Side-chain swaps in a nanobody against a DUF6527 family protein

The starting design was a 118-residue nanobody that sat with all three CDRs against a DUF6527 family protein from Flavobacteriaceae.

Target (possibly one domain of the protein): MRKLFKGLWDFLFPKKFKIKHFEETPQNLDIDTIYIIADWSICFMCPCGCNSCIQLNTIPTVKPRWWYKLRFGKISIFPSIRRTTGCRSHFWITKSRLHWC

Starting nanobody: EVQLVESGGGLVQPGGSLRLSCTASGMTGEIIGFGWYRQAPGNQRELAATINVLGRTNYADSVKGRFTISRDKNTVYLQMNSLKPEDTAVYYCHLVDVAGEGSIEQYWGQGTQVTVSS

Folding the sequences together gives this model.
């Protein structure tokens, strides 16, 4: 009952990610937080609920590469995130909110 | 298998200098960063210096102006000048690379002891 309501609630009210800055990848990631790791990566828990950690390279000369904008405390990540294994989720993060593809 | 081979540690008097080196081999992807971290007895491991593939450096406040990190291909160096007893620690090389499927991998060396005492 509580799990069902939580899942429905999350679908109806897409969560807004918090943003934290770390110099090293944290050992434990909060589900609601996007972590900017120094100048070399972004990491966060996969929003599908599979308990996988996603870590995206932000160094421009190494592929694959992502970049982000921070405006008014909100993060937008480019390009979209497409997982090629596991849950195979595909989504955007725009103004700290999740957008499924 | 990725290997990190550290060298250059040792015993030195206060005010002295040491140069650490760490050579990486066996990477399956592209290196995006190197670092030197240190751990004194009874303390948590802490960042001393990092350098990314673009040459951007970052230093702990406690070592700024005395330590210089540099990189030549797959080898990272830490030049440690004006050493103090507080710099006594095991120094660990850290490597970050991006594997072919985009996964980020991190590797640590075995550590090299630096002892600063009179």

Numbering is sequential along each chain. The binder's Ile32, Val96 and Ile104 gathered around target Trp40, while CDR2 lay against target Ile59 to Thr61 and made polar contacts with target Asp39 and Glu23. All structures and binding changes here were computed, not measured in the lab. Each variant was compared with its parent, the best design up to that point.

The variant with p.Glu30Arg, p.Arg56Lys, p.Asn58Leu and p.Gln106Glu seemed, by prediction, to bind less strongly than the parent. Binder Arg56 had formed a salt bridge with target Asp39, and binder Asn58 a hydrogen bond with target Glu23. Leucine cannot make that bond, but with four swaps and no reliable pose, the cause stayed open.

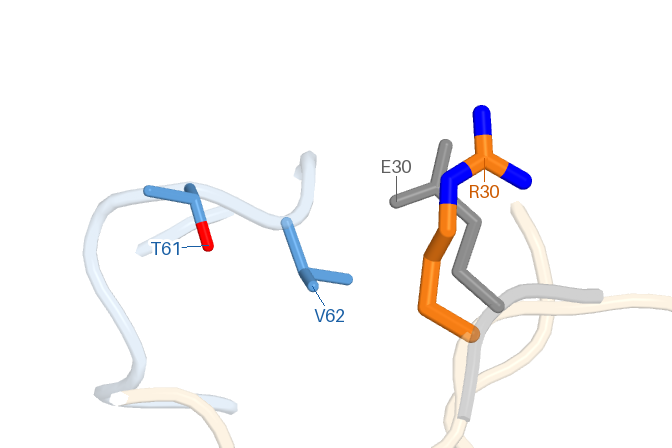
The p.Glu30Arg swap laid onto the parent's pose near target Thr61 and Val62, with the old side chain gray, the new one orange and target residues blue. In every panel, a dashed line is a polar contact in that particular model; the text follows the consensus of the predictions, so the two can differ.

What p.Arg56His and p.Ile104Leu did to predicted binding was weaken it. Histidine, shorter and mostly neutral, probably replaced the Asp39 salt bridge poorly, and leucine reshaped a CDR3 side chain that had rested on target Trp40, Gln55 and Asn57. The variant's placement was uncertain, and either swap could have been responsible.

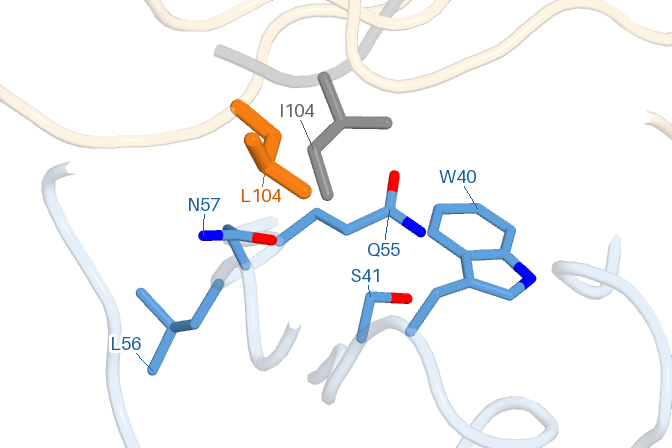
The p.Ile104Leu swap near target Trp40, Gln55 and Asn57.

Once the binder acquired p.Ile32Leu, the complex was expected to be less stable. In CDR1, Ile32 had nestled among target Trp40, Ile59 and Val62, and the leucine variant could not be placed reliably. Since the two residues are isomers, this hydrophobic patch appeared sensitive to where the side chain branches.

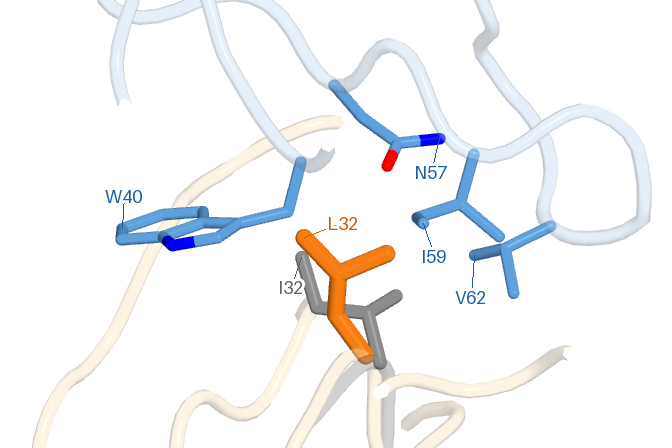
The p.Ile32Leu swap laid onto the parent's pose among target Trp40, Ile59 and Val62.

Modeling suggested that, upon p.Asn52Arg and p.Val96Ala, the binder gained affinity. In CDR2, Asn52 had hydrogen-bonded to target Asp39, whereas arginine lay against target Trp40, whose aromatic ring suits a flat, positive group. In CDR3, Ala96 gave up valine's contact with that ring. Binder Ile104 gained a backbone hydrogen bond with target Gln55, while binder Asn58 lost its bond to Glu23. Both swaps were carried forward.

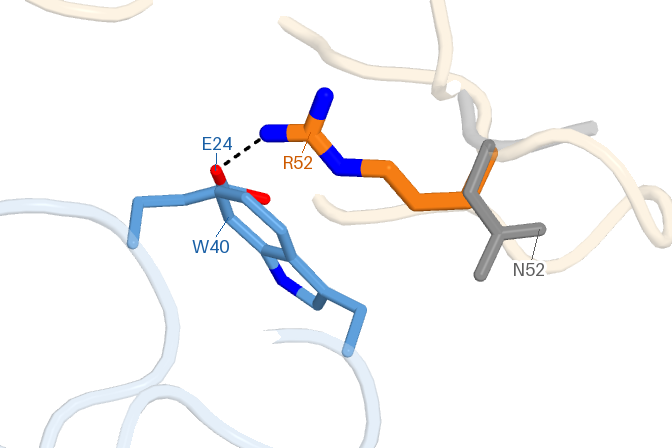
The p.Asn52Arg swap near target Glu24 and Trp40, with the old binder laid onto the new pose.

With p.Leu54Asp, predicted binding came out far weaker, and no dependable pose emerged. Leu54 in CDR2 had only grazed target Thr61, so that contact did not explain the drop. The new negative charge may have been awkward in this arrangement.

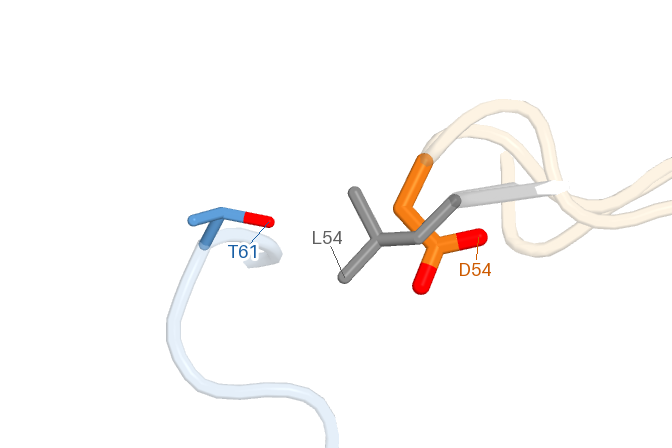
The p.Leu54Asp swap beside target Thr61.

The variant with p.Glu101Asp, p.Gly102Ala, p.Ser103Thr and p.Gln106Val seemed, in the model, to bind about as strongly as the parent. Within CDR3, Asp101 traded a hydrogen bond with target Thr85 for bonds with Thr84, Val106 lost glutamine's bond to target Gln55, and the other two stayed peripheral. Gains and losses may have cancelled, and the parent was kept.

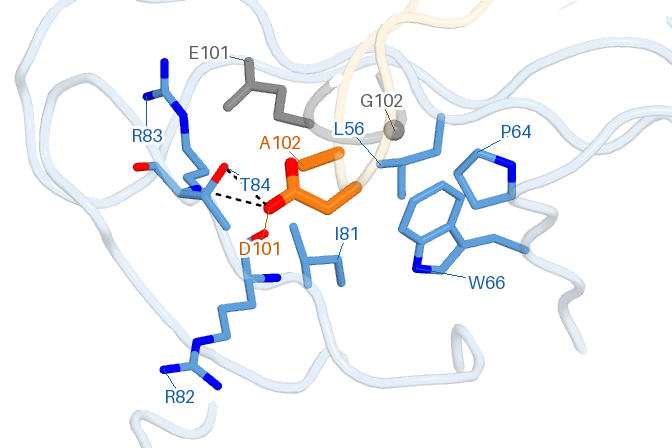
The p.Glu101Asp and p.Gly102Ala swaps near target Pro64, Trp66 and Thr84.

The predicted effect of p.Ile32Phe and p.Gly102Arg was to weaken binding, and the pose became uncertain. A phenyl ring may have fitted isoleucine's niche poorly, as leucine apparently had. Arginine also added bulk where glycine had skimmed target Pro64 and Trp66, so the blame could not be assigned.

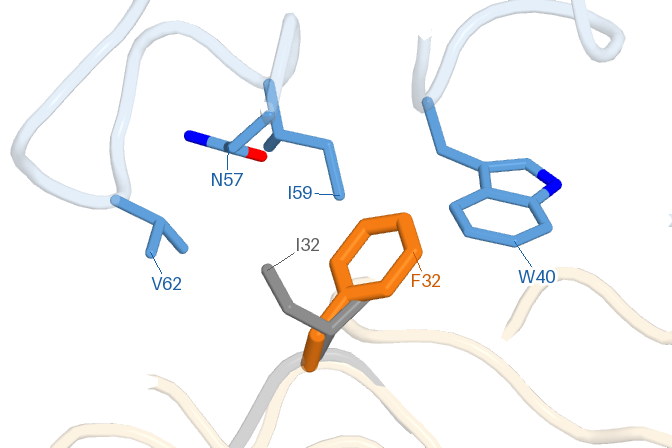
The p.Ile32Phe swap laid onto the parent's pose among target Trp40, Asn57, Ile59 and Val62.

Given p.Glu30Ile, p.Arg52His, p.Leu54His and p.Asn58Lys, the complex was expected to be less stable. The parent's firmer contacts here had been Glu30 with target Val62 and Arg52 with target Trp40. Losing arginine's reach was one plausible cause, though there was no trustworthy pose to check it against.

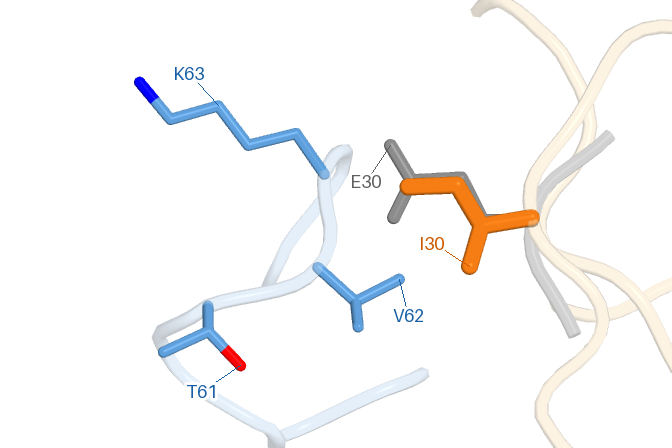
The p.Glu30Ile swap near target Thr61, Val62 and Lys63.

Modeling suggested that, upon p.Arg52Leu, the binder lost a great deal of affinity. The arginine had leaned on target Trp40, and without it no clear pose formed. Hydrophobicity alone apparently was not enough where the ring lies next to the acidic target Asp39.

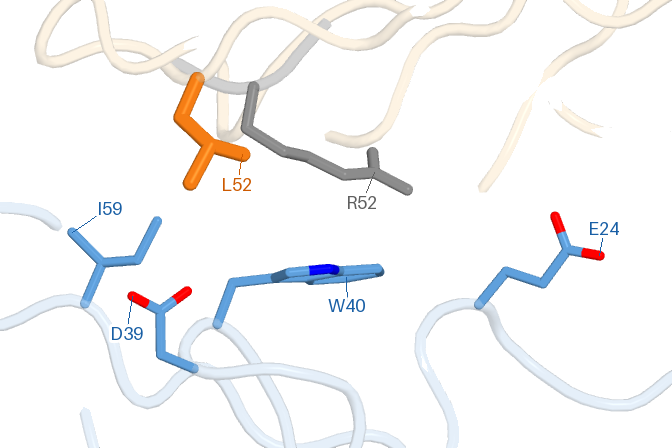
The p.Arg52Leu swap near target Glu24, Asp39, Trp40 and Ile59.

With p.Arg52Gly and p.Gly102Ala, computed binding came out far weaker, again without a settled pose. Ala102 had been tolerated in an earlier combination, so removing the side chain that met target Trp40 was the likelier cause.

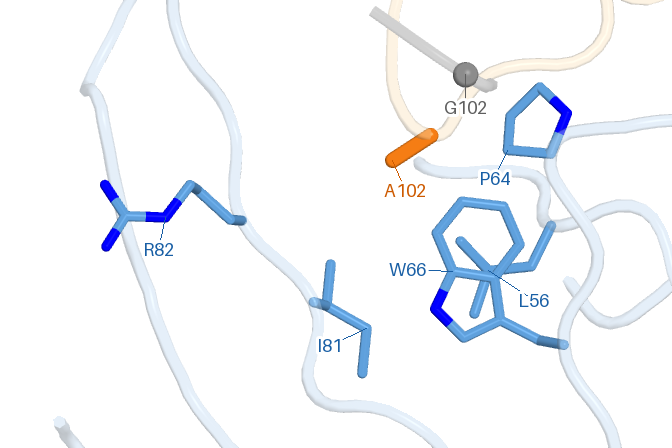
The p.Gly102Ala swap near target Leu56, Pro64 and Trp66.

The variant with p.Glu30Arg, p.Val53Asn, p.Arg56Thr and p.Gly102Asn seemed, by prediction, to bind less strongly. Threonine could not keep Arg56's salt bridge with target Asp39, and asparagine put a polar group where Val53 had met target Ile59. Both were plausible costs, but the pose was unresolved.

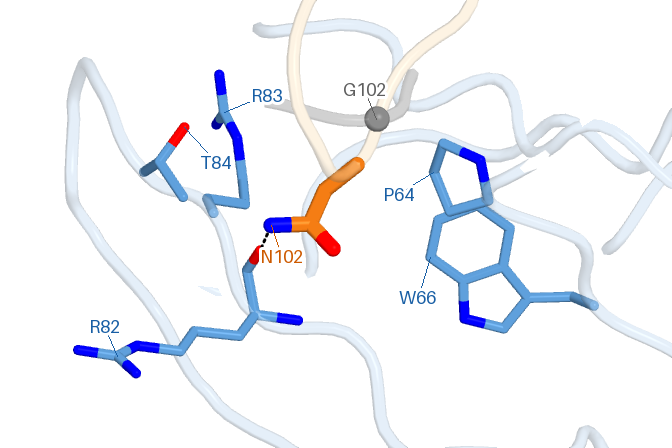
The p.Gly102Asn swap near target Pro64, Trp66 and Arg83.

What p.Leu54Ser did to predicted binding was strengthen it. Serine made no lasting target contact where leucine had brushed Thr61, while binder Asn58 gained a hydrogen bond with target Glu24. A small, neutral residue may have let CDR2 settle better, and this variant became the parent.

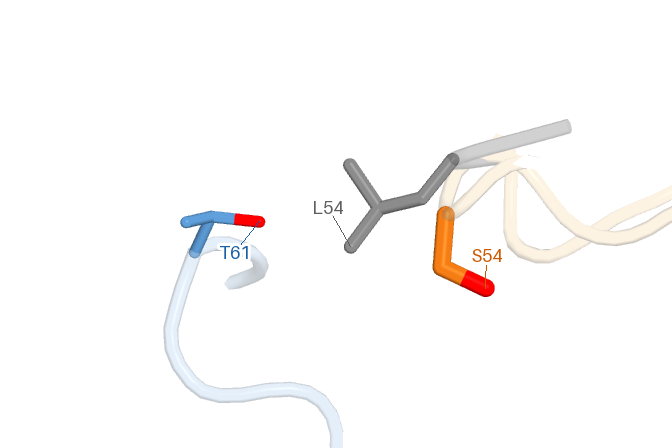
The p.Leu54Ser swap beside target Thr61.

Once the binder acquired p.Asn58Arg, the complex was expected to be far less stable. Arginine formed a salt bridge with target Glu23, but asparagine's hydrogen bond to Glu24 disappeared. Binder Thr50 also lost hold of Glu24, and binder Ile32 left target Ile59. In this pose, the new ion pair apparently cost more than it supplied.

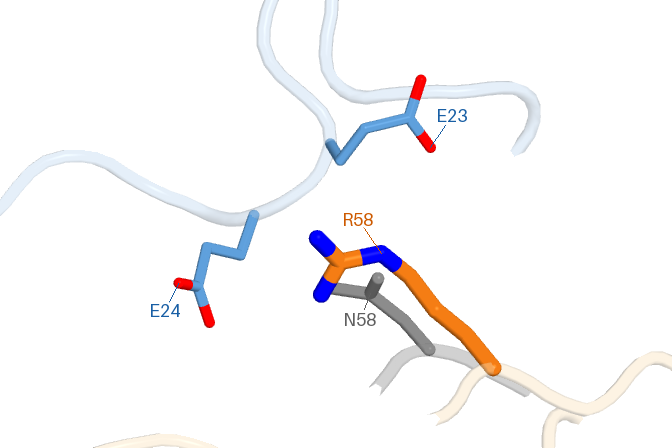
The p.Asn58Arg swap beside target Glu23 and Glu24.

Modeling suggested that, upon p.Gly33Leu, p.Ser54Asp, p.Asn58Arg and p.Val98Arg, the binder gained a great deal of affinity. The pose shifted. Leu33 in CDR1 met target Trp40, and Asp54 met target Ile59 and Thr61, where neither predecessor had held a contact. Arg58 paired with target Glu23 and touched Ala38. Arg98 in CDR3 exchanged valine's contact with target Pro64 for one with Val62 and a hydrogen bond to the Lys63 backbone.

The binder's framework contacts changed too: Leu47 and Thr50 released target Glu24, while Tyr37 bonded to the Glu23 backbone and Arg45 formed a salt bridge with Glu24. Asp54 and Arg58 had each been unfavorable alone, so the shifted pose probably changed what those positions could accept. All four swaps were carried forward, with no single one earning the credit.

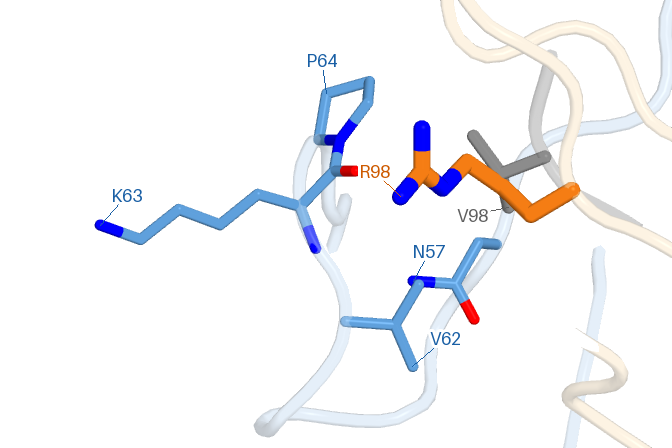
The p.Val98Arg swap near target Asn57, Val62, Lys63 and Pro64.

With p.Ala96Gly and p.Gly102Leu, predicted binding came out far weaker. Ala96 had touched target Trp40 in the shifted pose, and glycine did not. Leu102 gained contacts with target Trp66, Ile81 and Arg83 and a backbone bond with Gln55, but binder Ile32 left Trp40 and Arg98 lost its Lys63 bond. New contacts at the edge apparently could not repay a loosened center.

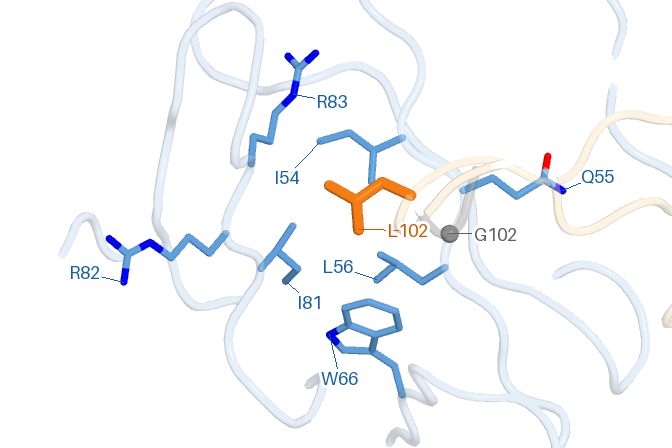
The p.Gly102Leu swap near target Gln55, Trp66, Ile81 and Arg83, with the old binder laid onto the new pose.

The p.Arg58Ala variant seemed, in the model, to bind far less strongly. Alanine reached neither target Glu23 nor Ala38, and binder Tyr37 lost its bond to the Glu23 backbone. This suggested that the arginine helped anchor the shifted pose, although it had been costly in the earlier one.

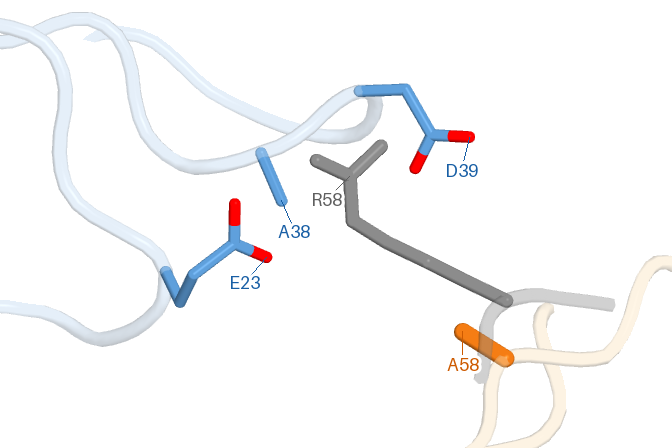
The p.Arg58Ala swap near target Glu23, Ala38 and Asp39.

The best design overall carried p.Gly33Leu, p.Asn52Arg, p.Leu54Asp, p.Asn58Arg, p.Val96Ala and p.Val98Arg relative to the start. It had a confidently modeled interface and far stronger predicted binding.

Final nanobody: EVQLVESGGGLVQPGGSLRLSCTASGMTGEIILFGWYRQAPGNQRELAATIRVDGRTRYADSVKGRFTISRDKNTVYLQMNSLKPEDTAVYYCHLADRAGEGSIEQYWGQGTQVTVSS

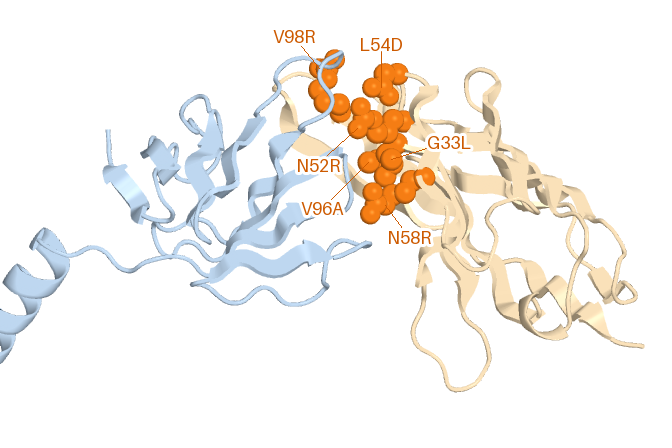
The final complex, with the target pale blue, the binder pale orange and side chains differing from the start as orange spheres.

The predictions favored aliphatic side chains around target Trp40, supplied by binder Ile32, Leu33, Ala96 and Ile104. They also favored arginines facing the target's acids: binder Arg52 and Arg56 at Asp39, Arg58 at Glu23 and framework Arg45 at Glu24. Binder Arg98 added a long reach to the target's Val62 and Lys63 backbone.

They argued against reshaping binder Ile32 or replacing Arg52, and less directly against replacing Arg56 or adding a large side chain at binder position 102. Asp54 and Arg58 were favored only alongside Leu33 and Arg98, so those four are best treated as a set.